Scientist: The target is a nucleotidyltransferase domain-containing protein from Actinomycetes, possibly just one domain of it. The site combines exposed strands with neighbouring helices and loops, and the binder is a nanobody.

The target sequence is MHTVLIFGSIARGEATATSDLDLAVIAPPEWDGRSELEDMVRTRLGNDCDVLVFTEAEFTRLARDGEPVVSDILRDGAALIGTKPRMRAGDA

The starting nanobody is QVQLVESGGGPVEAGGSLRLSCAASGRTSSIRTMAWFRQAPGKEREFLSVLHWKYGYTSIADSVKGRFTMSRDPAKITVYLQMNGLKPEDTAVYYCAAIPFFDYSLLRRPEEYADWGQGTQVTVSS

Colleague: Numbering runs sequentially along each chain, without an antibody scheme. All structures and outcomes here come from computation, not measurement. Each candidate is built on the best design so far, the incumbent, and compared with it.

Scientist: What's Y55L/Y57A/F101N likely to do to binding?

Colleague: Likely diminish it greatly. In the binder's CDR2, Y55 lies against target F7 and hydrogen-bonds to D22, while Y57 touches target V69 and hydrogen-bonds to D72. In CDR3, F101 rests on target R34. The candidate has no reliable docking, perhaps because it gives up so much aromatic surface along with the hydroxyls.

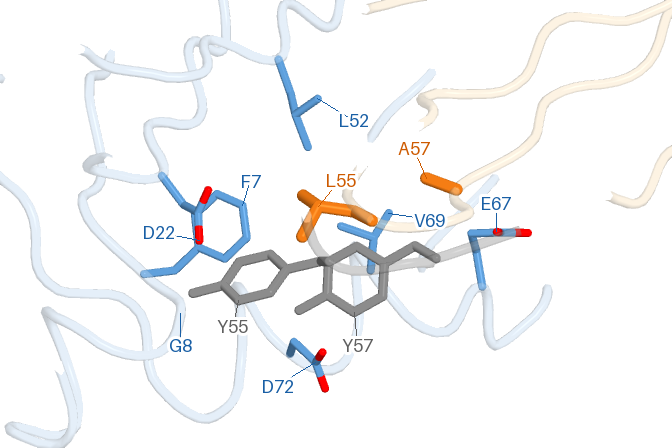
Y55L/Y57A near target F7, D22, V69 and D72, with old side chains gray, new ones orange and target residues blue. These views use one predicted model apiece and draw its polar contacts as dashes; a bond that most other predictions lack is treated as absent in the text.

Scientist: Would R32K/Y57I/D103N bind better or worse than the incumbent?

Colleague: Far better, by prediction, so all three carry forward. Binder K32, in CDR1, keeps the contact with target D50. I57 still touches target V69 but loses the bond to D72, and N103, in CDR3, stays on target V53. Binder Y55 also gains target L52. Removing a negative charge may suit this acidic site, though no single replacement can take the credit.

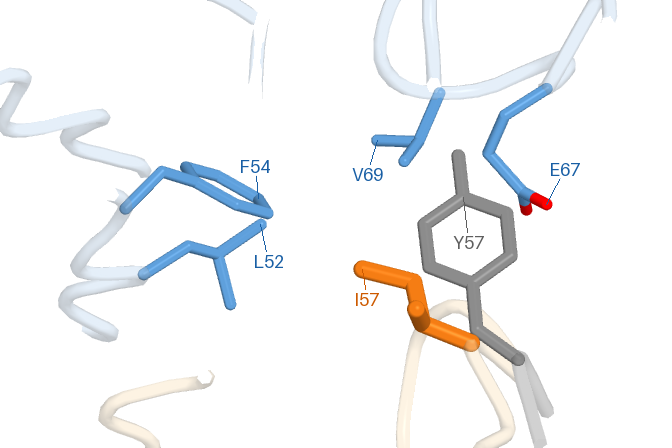
Y57I near target L52, F54, E67 and V69, with the old binder overlaid on the new pose.

Scientist: Can I order K54R/F102V without worrying about losing binding?

Colleague: No, binding likely drops sharply, and the modelled complex becomes uncertain. Binder K54, in CDR2, forms a salt bridge with target D22. Binder F102, in CDR3, covers target L52 and F54 while pairing its backbone with V53. Arginine keeps the charge but changes its geometry, and valine probably covers too little surface.

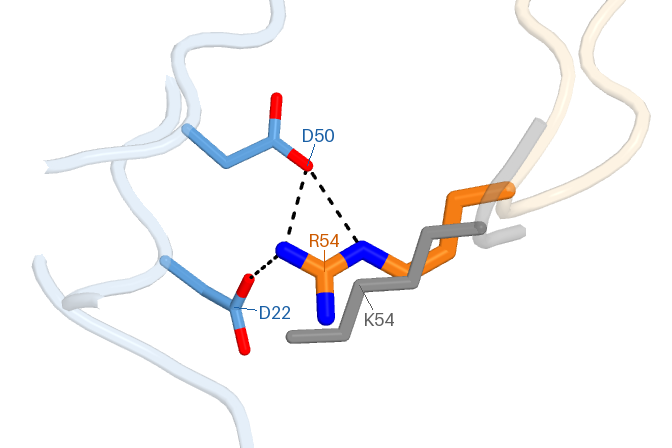
K54R beside target D22 and D50.

Scientist: Does K54N/F102L make this a better binder?

Colleague: No, a much worse one in the prediction, with no dependable pose. Asparagine cannot form the salt bridge to target D22, and leucine, though hydrophobic, lacks the flat ring that lies on target L52 and F54. Either loss could be responsible.

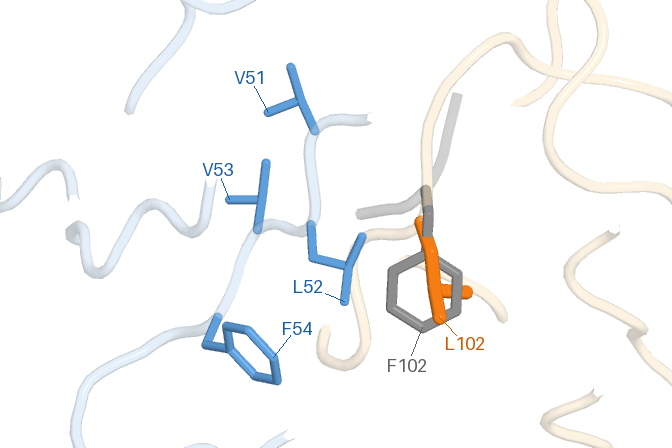
F102L beside target V51, L52, V53 and F54.

Scientist: I'm thinking about Y55R/F102E/S105R. Worth it?

Colleague: Probably not; binding is predicted to fall steeply, and the placement is unresolved. Charges replace the binder rings that cover target F7, L52, F54 and V69, which is plausibly costly on such nonpolar surfaces. Arginine also replaces the small CDR3 serine that hydrogen-bonds to target E58.

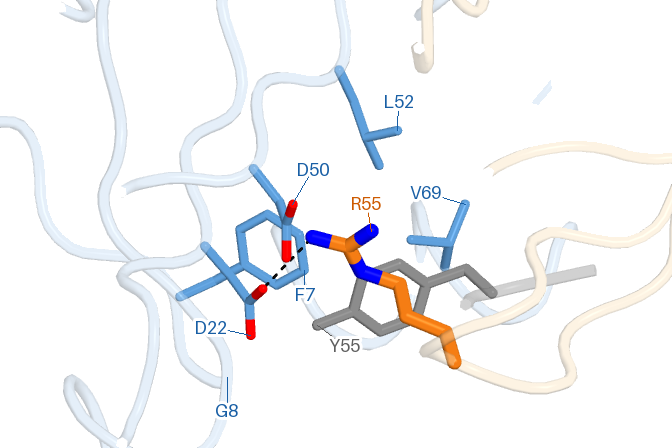
Y55R among target F7, D22, D50, L52 and V69.

Scientist: What should Y55S/F102H/Y104P do to binding?

Colleague: Likely weaken it severely; no trustworthy pose emerges. Binder Y104, in CDR3, pairs its backbone with target V53, lies against F54, E58 and L62, and hydrogen-bonds to R61. Proline has neither the aromatic ring nor a backbone NH to donate. Serine at 55 and histidine at 102 also offer less hydrophobic cover.

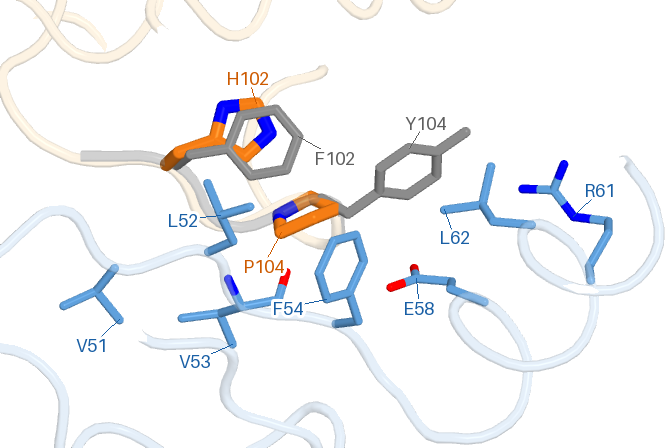
Y104P/F102H overlaid on the earlier pose, near target L52, V53, F54, R61 and L62.

Scientist: Would Y55R/N103D bind better or worse?

Colleague: Much worse, as modelled. Binder R55 makes salt bridges with target D22 and D50 but loses L52 and V69, while D103 stays on target V53. Binder K54 gains a salt bridge to target D20, and F102 loses target F54. The added ion pairs apparently cannot offset the lost packing, the restored negative charge, or both.

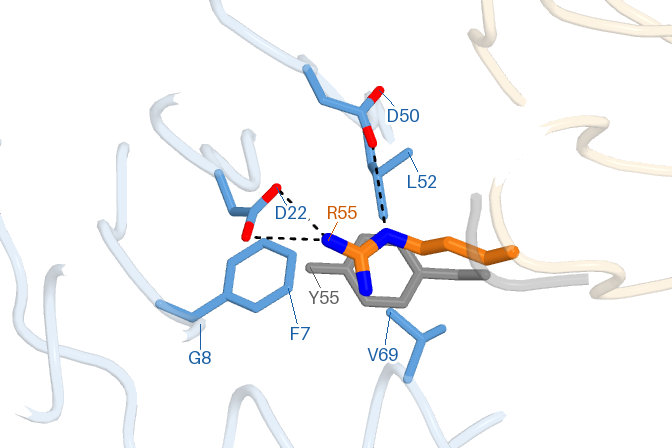
Y55R near target F7, D22, D50, L52 and V69.

Scientist: Can I order K32R/I57L/N103G and expect to keep binding?

Colleague: No, binding likely drops. Binder R32 forms salt bridges with target D20 and D50, and L57 touches target E67 as well as V69. But G103 leaves target V53 and only grazes V51. The binder shifts, making some new contacts while F102 loses target F54 and Y104 loses target L62. Glycine may loosen the loop, though that isn't isolated.

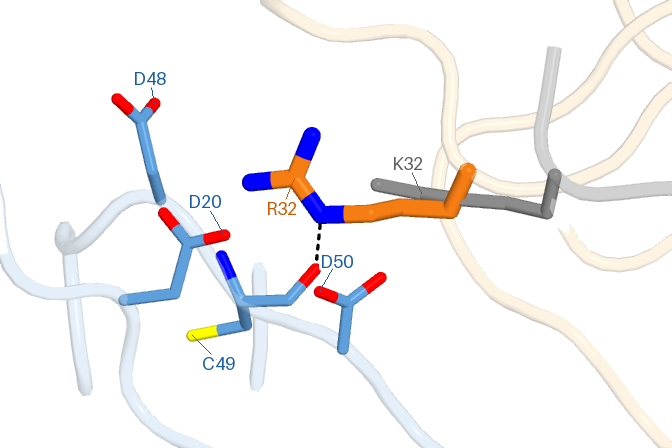
K32R beside target D20, D48, C49 and D50.

Scientist: Does I57V/F102W/N103L improve the binder?

Colleague: No, it's predicted to be far worse, without a credible docking. Valine shortens the side chain on target V69, tryptophan enlarges the ring on target L52 and F54, and leucine removes the polar amide beside target V53. Crowding along the paired backbones is one possible cause.

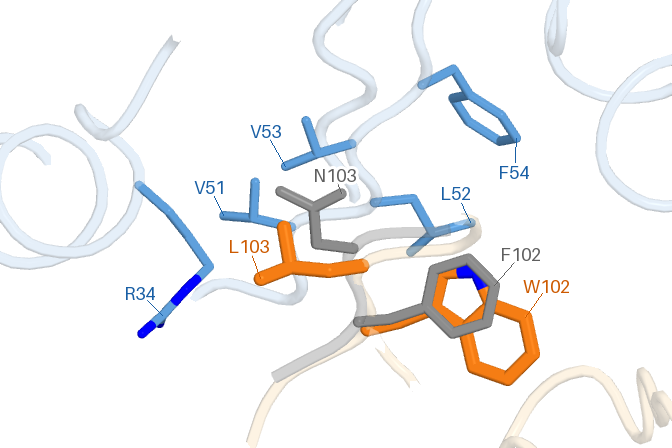
F102W/N103L near target R34, L52, V53 and F54.

Scientist: How about K32R/N103Y/Y104W? Worth it?

Colleague: Probably not; a fall in binding is predicted. Binder R32 adds a salt bridge with target D50 and bonds to nearby backbone, while Y103 reaches target R34 and hydrogen-bonds to E38. W104 keeps the tyrosine's packing and backbone pairing but loses the bond to target R61. Binder F101 moves from target R34 to E38, and F102 loses target F54. The new polar contacts seem not to repay these disturbances.

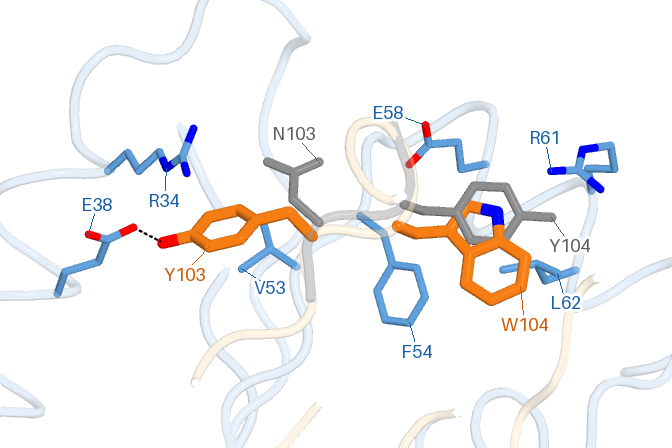
Y104W/N103Y near target R34, E38, V53, F54 and R61.

Scientist: What's Y55H likely to do?

Colleague: Likely enhance binding, so it becomes the incumbent. Histidine keeps the hydrogen bond to target D22 and the contacts with F7, L52 and V69. It no longer presses against D22, while binder K54 now does. A smaller ring that still hydrogen-bonds may leave the lysine more room.

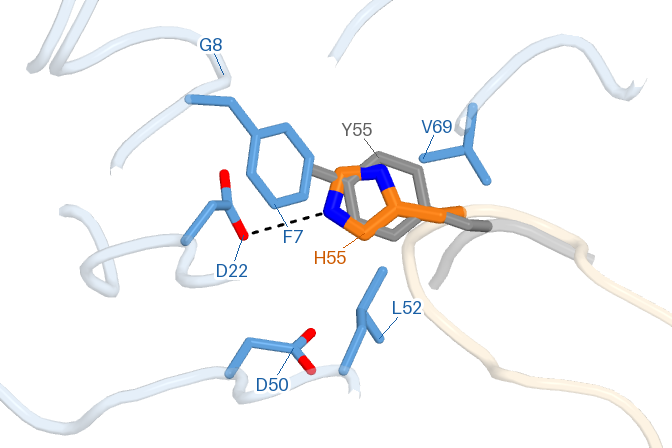
Y55H among target F7, D22, L52 and V69.

Scientist: Would F102Y/S105H bind better or worse than that?

Colleague: Worse, according to the prediction. Binder Y102 keeps the phenylalanine's contacts with target L52, V53 and F54. Where serine only brushes target E58, H105 hydrogen-bonds to it and to P29, and touches T55. Binder I57 loses target F54, but the contacts don't clearly explain the decline.

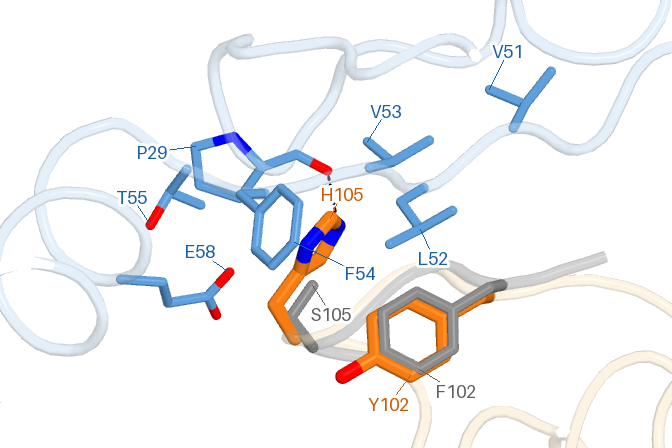
F102Y/S105H near target P29, L52, F54, T55 and E58.

Scientist: Is F101V/Y104L safe to order?

Colleague: No, binding likely drops a long way. Binder V101 still touches target R34. L104 keeps the backbone pairing with target V53 but no longer reaches L62, suggesting that backbone bonds alone aren't enough. Binder K54 also loses its packing on target D22, and binder K65 pairs with target D65 while approaching the like-charged R61.

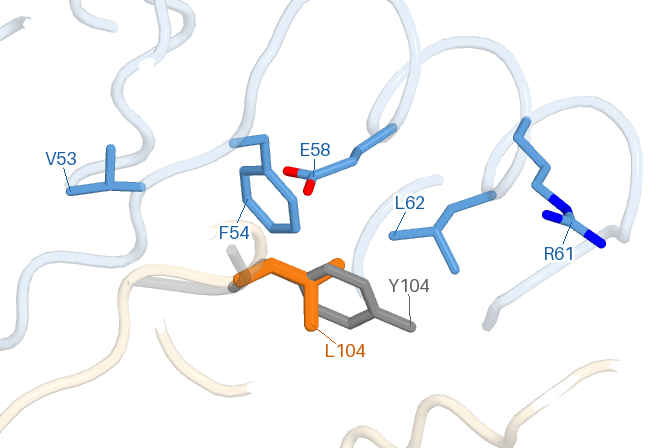
Y104L beside target V53, F54, E58, R61 and L62.

Scientist: Does I57Y/F101K make a better binder?

Colleague: No, predicted binding is about the same, and the incumbent stays. Binder Y57 regains the hydrogen bond to target D72 and adds L52 and P68, but gives up F54. Binder H55 loses target F7 and V69, so gains and losses may cancel. K101 still lies along target R34 despite their like charges, suggesting that position needn't be aromatic.

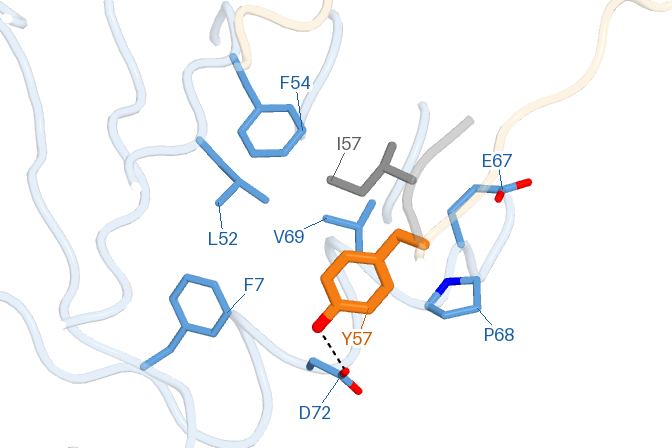
I57Y near target L52, F54, P68, V69 and D72.

Scientist: I'm considering F102Q/Y104D/S105G. Worth it?

Colleague: Probably not; a large loss of binding is predicted, with no settled pose. Polar side chains replace the rings covering target L52, F54 and L62. Aspartate could also repel target E58, and glycine may make CDR3 floppier.

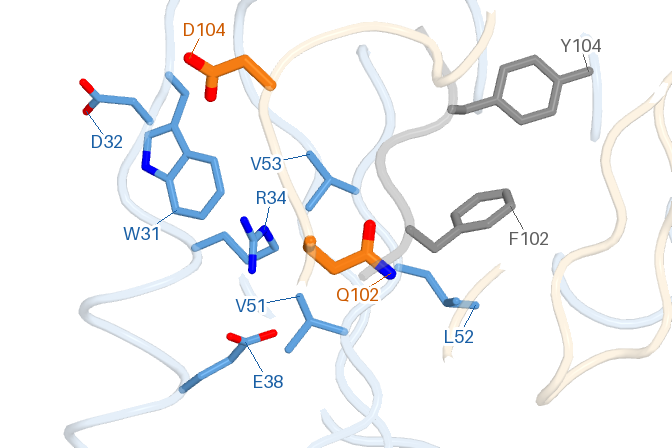
Y104D/F102Q overlaid on the earlier pose, with target R34, E38, L52 and V53.

Scientist: What's the likely effect of F101I/F102L?

Colleague: Binding likely falls sharply, and the docking is unreliable. The side chains that meet target R34, L52 and F54 stay hydrophobic but lose their rings. Since lysine is tolerated at binder 101 in another combination, I suspect position 102, though this pair can't prove it.

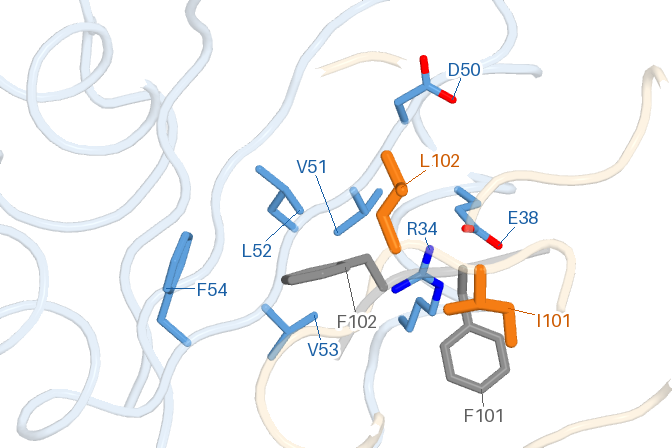
F102L/F101I near target R34, L52, V53 and F54.

Scientist: Would W53L/H55Y bind better or worse than the incumbent?

Colleague: Better, by prediction, and both carry forward. Binder 53, in CDR2, has no lasting target contact as either residue. Y55 keeps target F7, V69 and the D22 hydrogen bond, trading L52 for packing on D22, which binder K54 gives up. Binder F102 loses target F54 but extends its backbone pairing to V51. Only W53L separates this from the earlier Y55 incumbent, which histidine beat, so leucine probably helps indirectly, perhaps through loop shape.

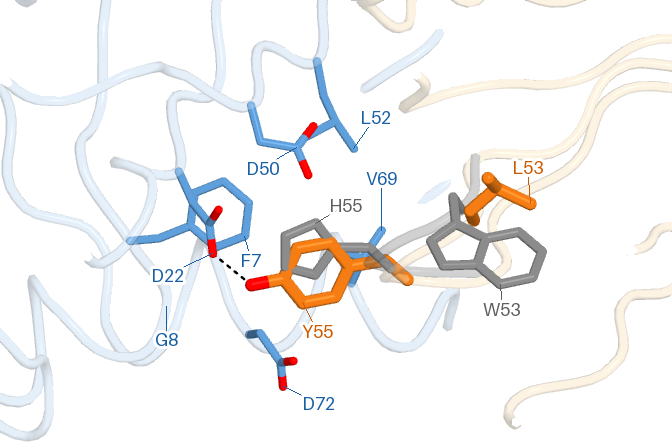
H55Y/W53L with target F7, D22, L52 and V69.

Scientist: Can I order F101L/F102K/Y104A without losing binding?

Colleague: No, a severe drop is expected, and the binder has no convincing placement. Leucine replaces the ring on target R34, lysine brings a charge to target L52, and alanine cannot reach target R61 or L62. The backbone pairing probably needs support from those side chains.

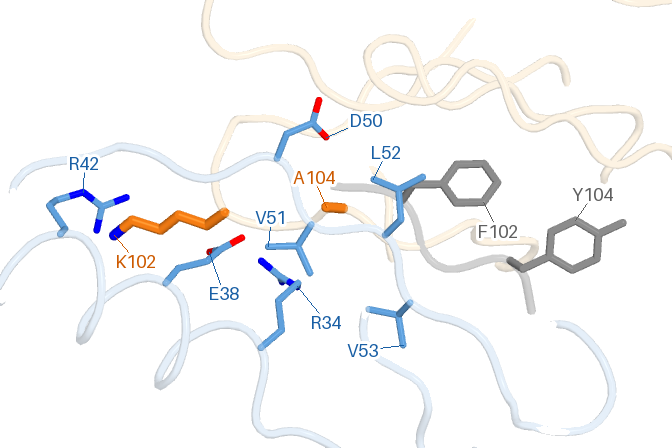
Y104A/F102K overlaid on the earlier pose, with target R34, V51, L52 and V53.

Scientist: Does I57V/F101L/S105Q make it better?

Colleague: No, far worse as modelled, with the pose uncertain. Valine trims the side chain lying on target F54, E67 and V69, leucine alters the contact with target R34, and glutamine adds bulk where serine skims target T55 and E58. These are modest changes, and the contacts don't explain so large a loss.

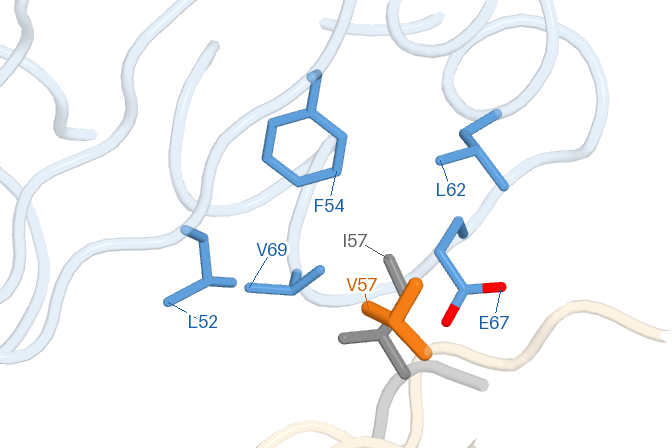
I57V near target L52, F54, L62, E67 and V69.

Scientist: Which design comes out best overall?

Colleague: The one carrying R32K/W53L/Y57I/D103N, with a confidently modelled interface and far better predicted binding than the start.

Its sequence is QVQLVESGGGPVEAGGSLRLSCAASGRTSSIKTMAWFRQAPGKEREFLSVLHLKYGITSIADSVKGRFTMSRDPAKITVYLQMNGLKPEDTAVYYCAAIPFFNYSLLRRPEEYADWGQGTQVTVSS

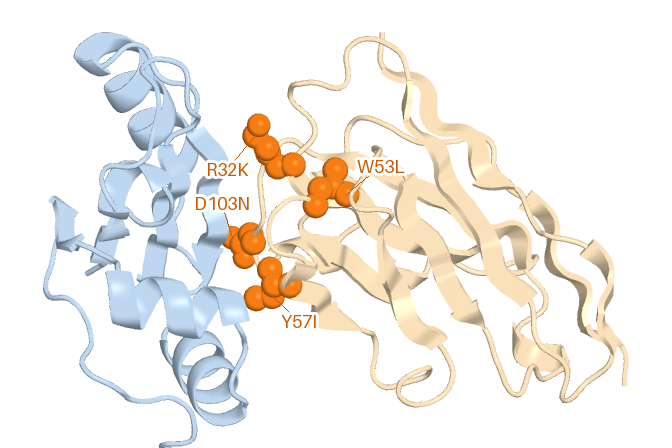
The final complex, with the target pale blue, the binder pale orange and side chains that differ from the start as orange spheres.

Scientist: So what does this target want from a binder?

Colleague: The predictions favor a CDR3 that pairs its backbone with target V51 and V53, supported by phenylalanine at binder 102 over target L52 and tyrosine at 104 against target F54, L62 and R61. Every candidate changing either ring fares worse, though always with other replacements present. Between them, neutral asparagine at 103 is in the best combination.

Facing target D20, D22 and D50, they favor lysines at binder 32 and 54, alongside H52, which hydrogen-bonds to target D50. Binder 55 suits a hydrogen-bonding ring, tyrosine or histidine, that reaches both target D22 and F7. Isoleucine, or possibly tyrosine, at 57 covers target V69, and leucine is favored at 53 despite making no steady contact. Binder 101, on target R34, seems to have some latitude.

They argue against stripping several rings at once, putting charges on the hydrophobic patch, or trading its packing for extra salt bridges.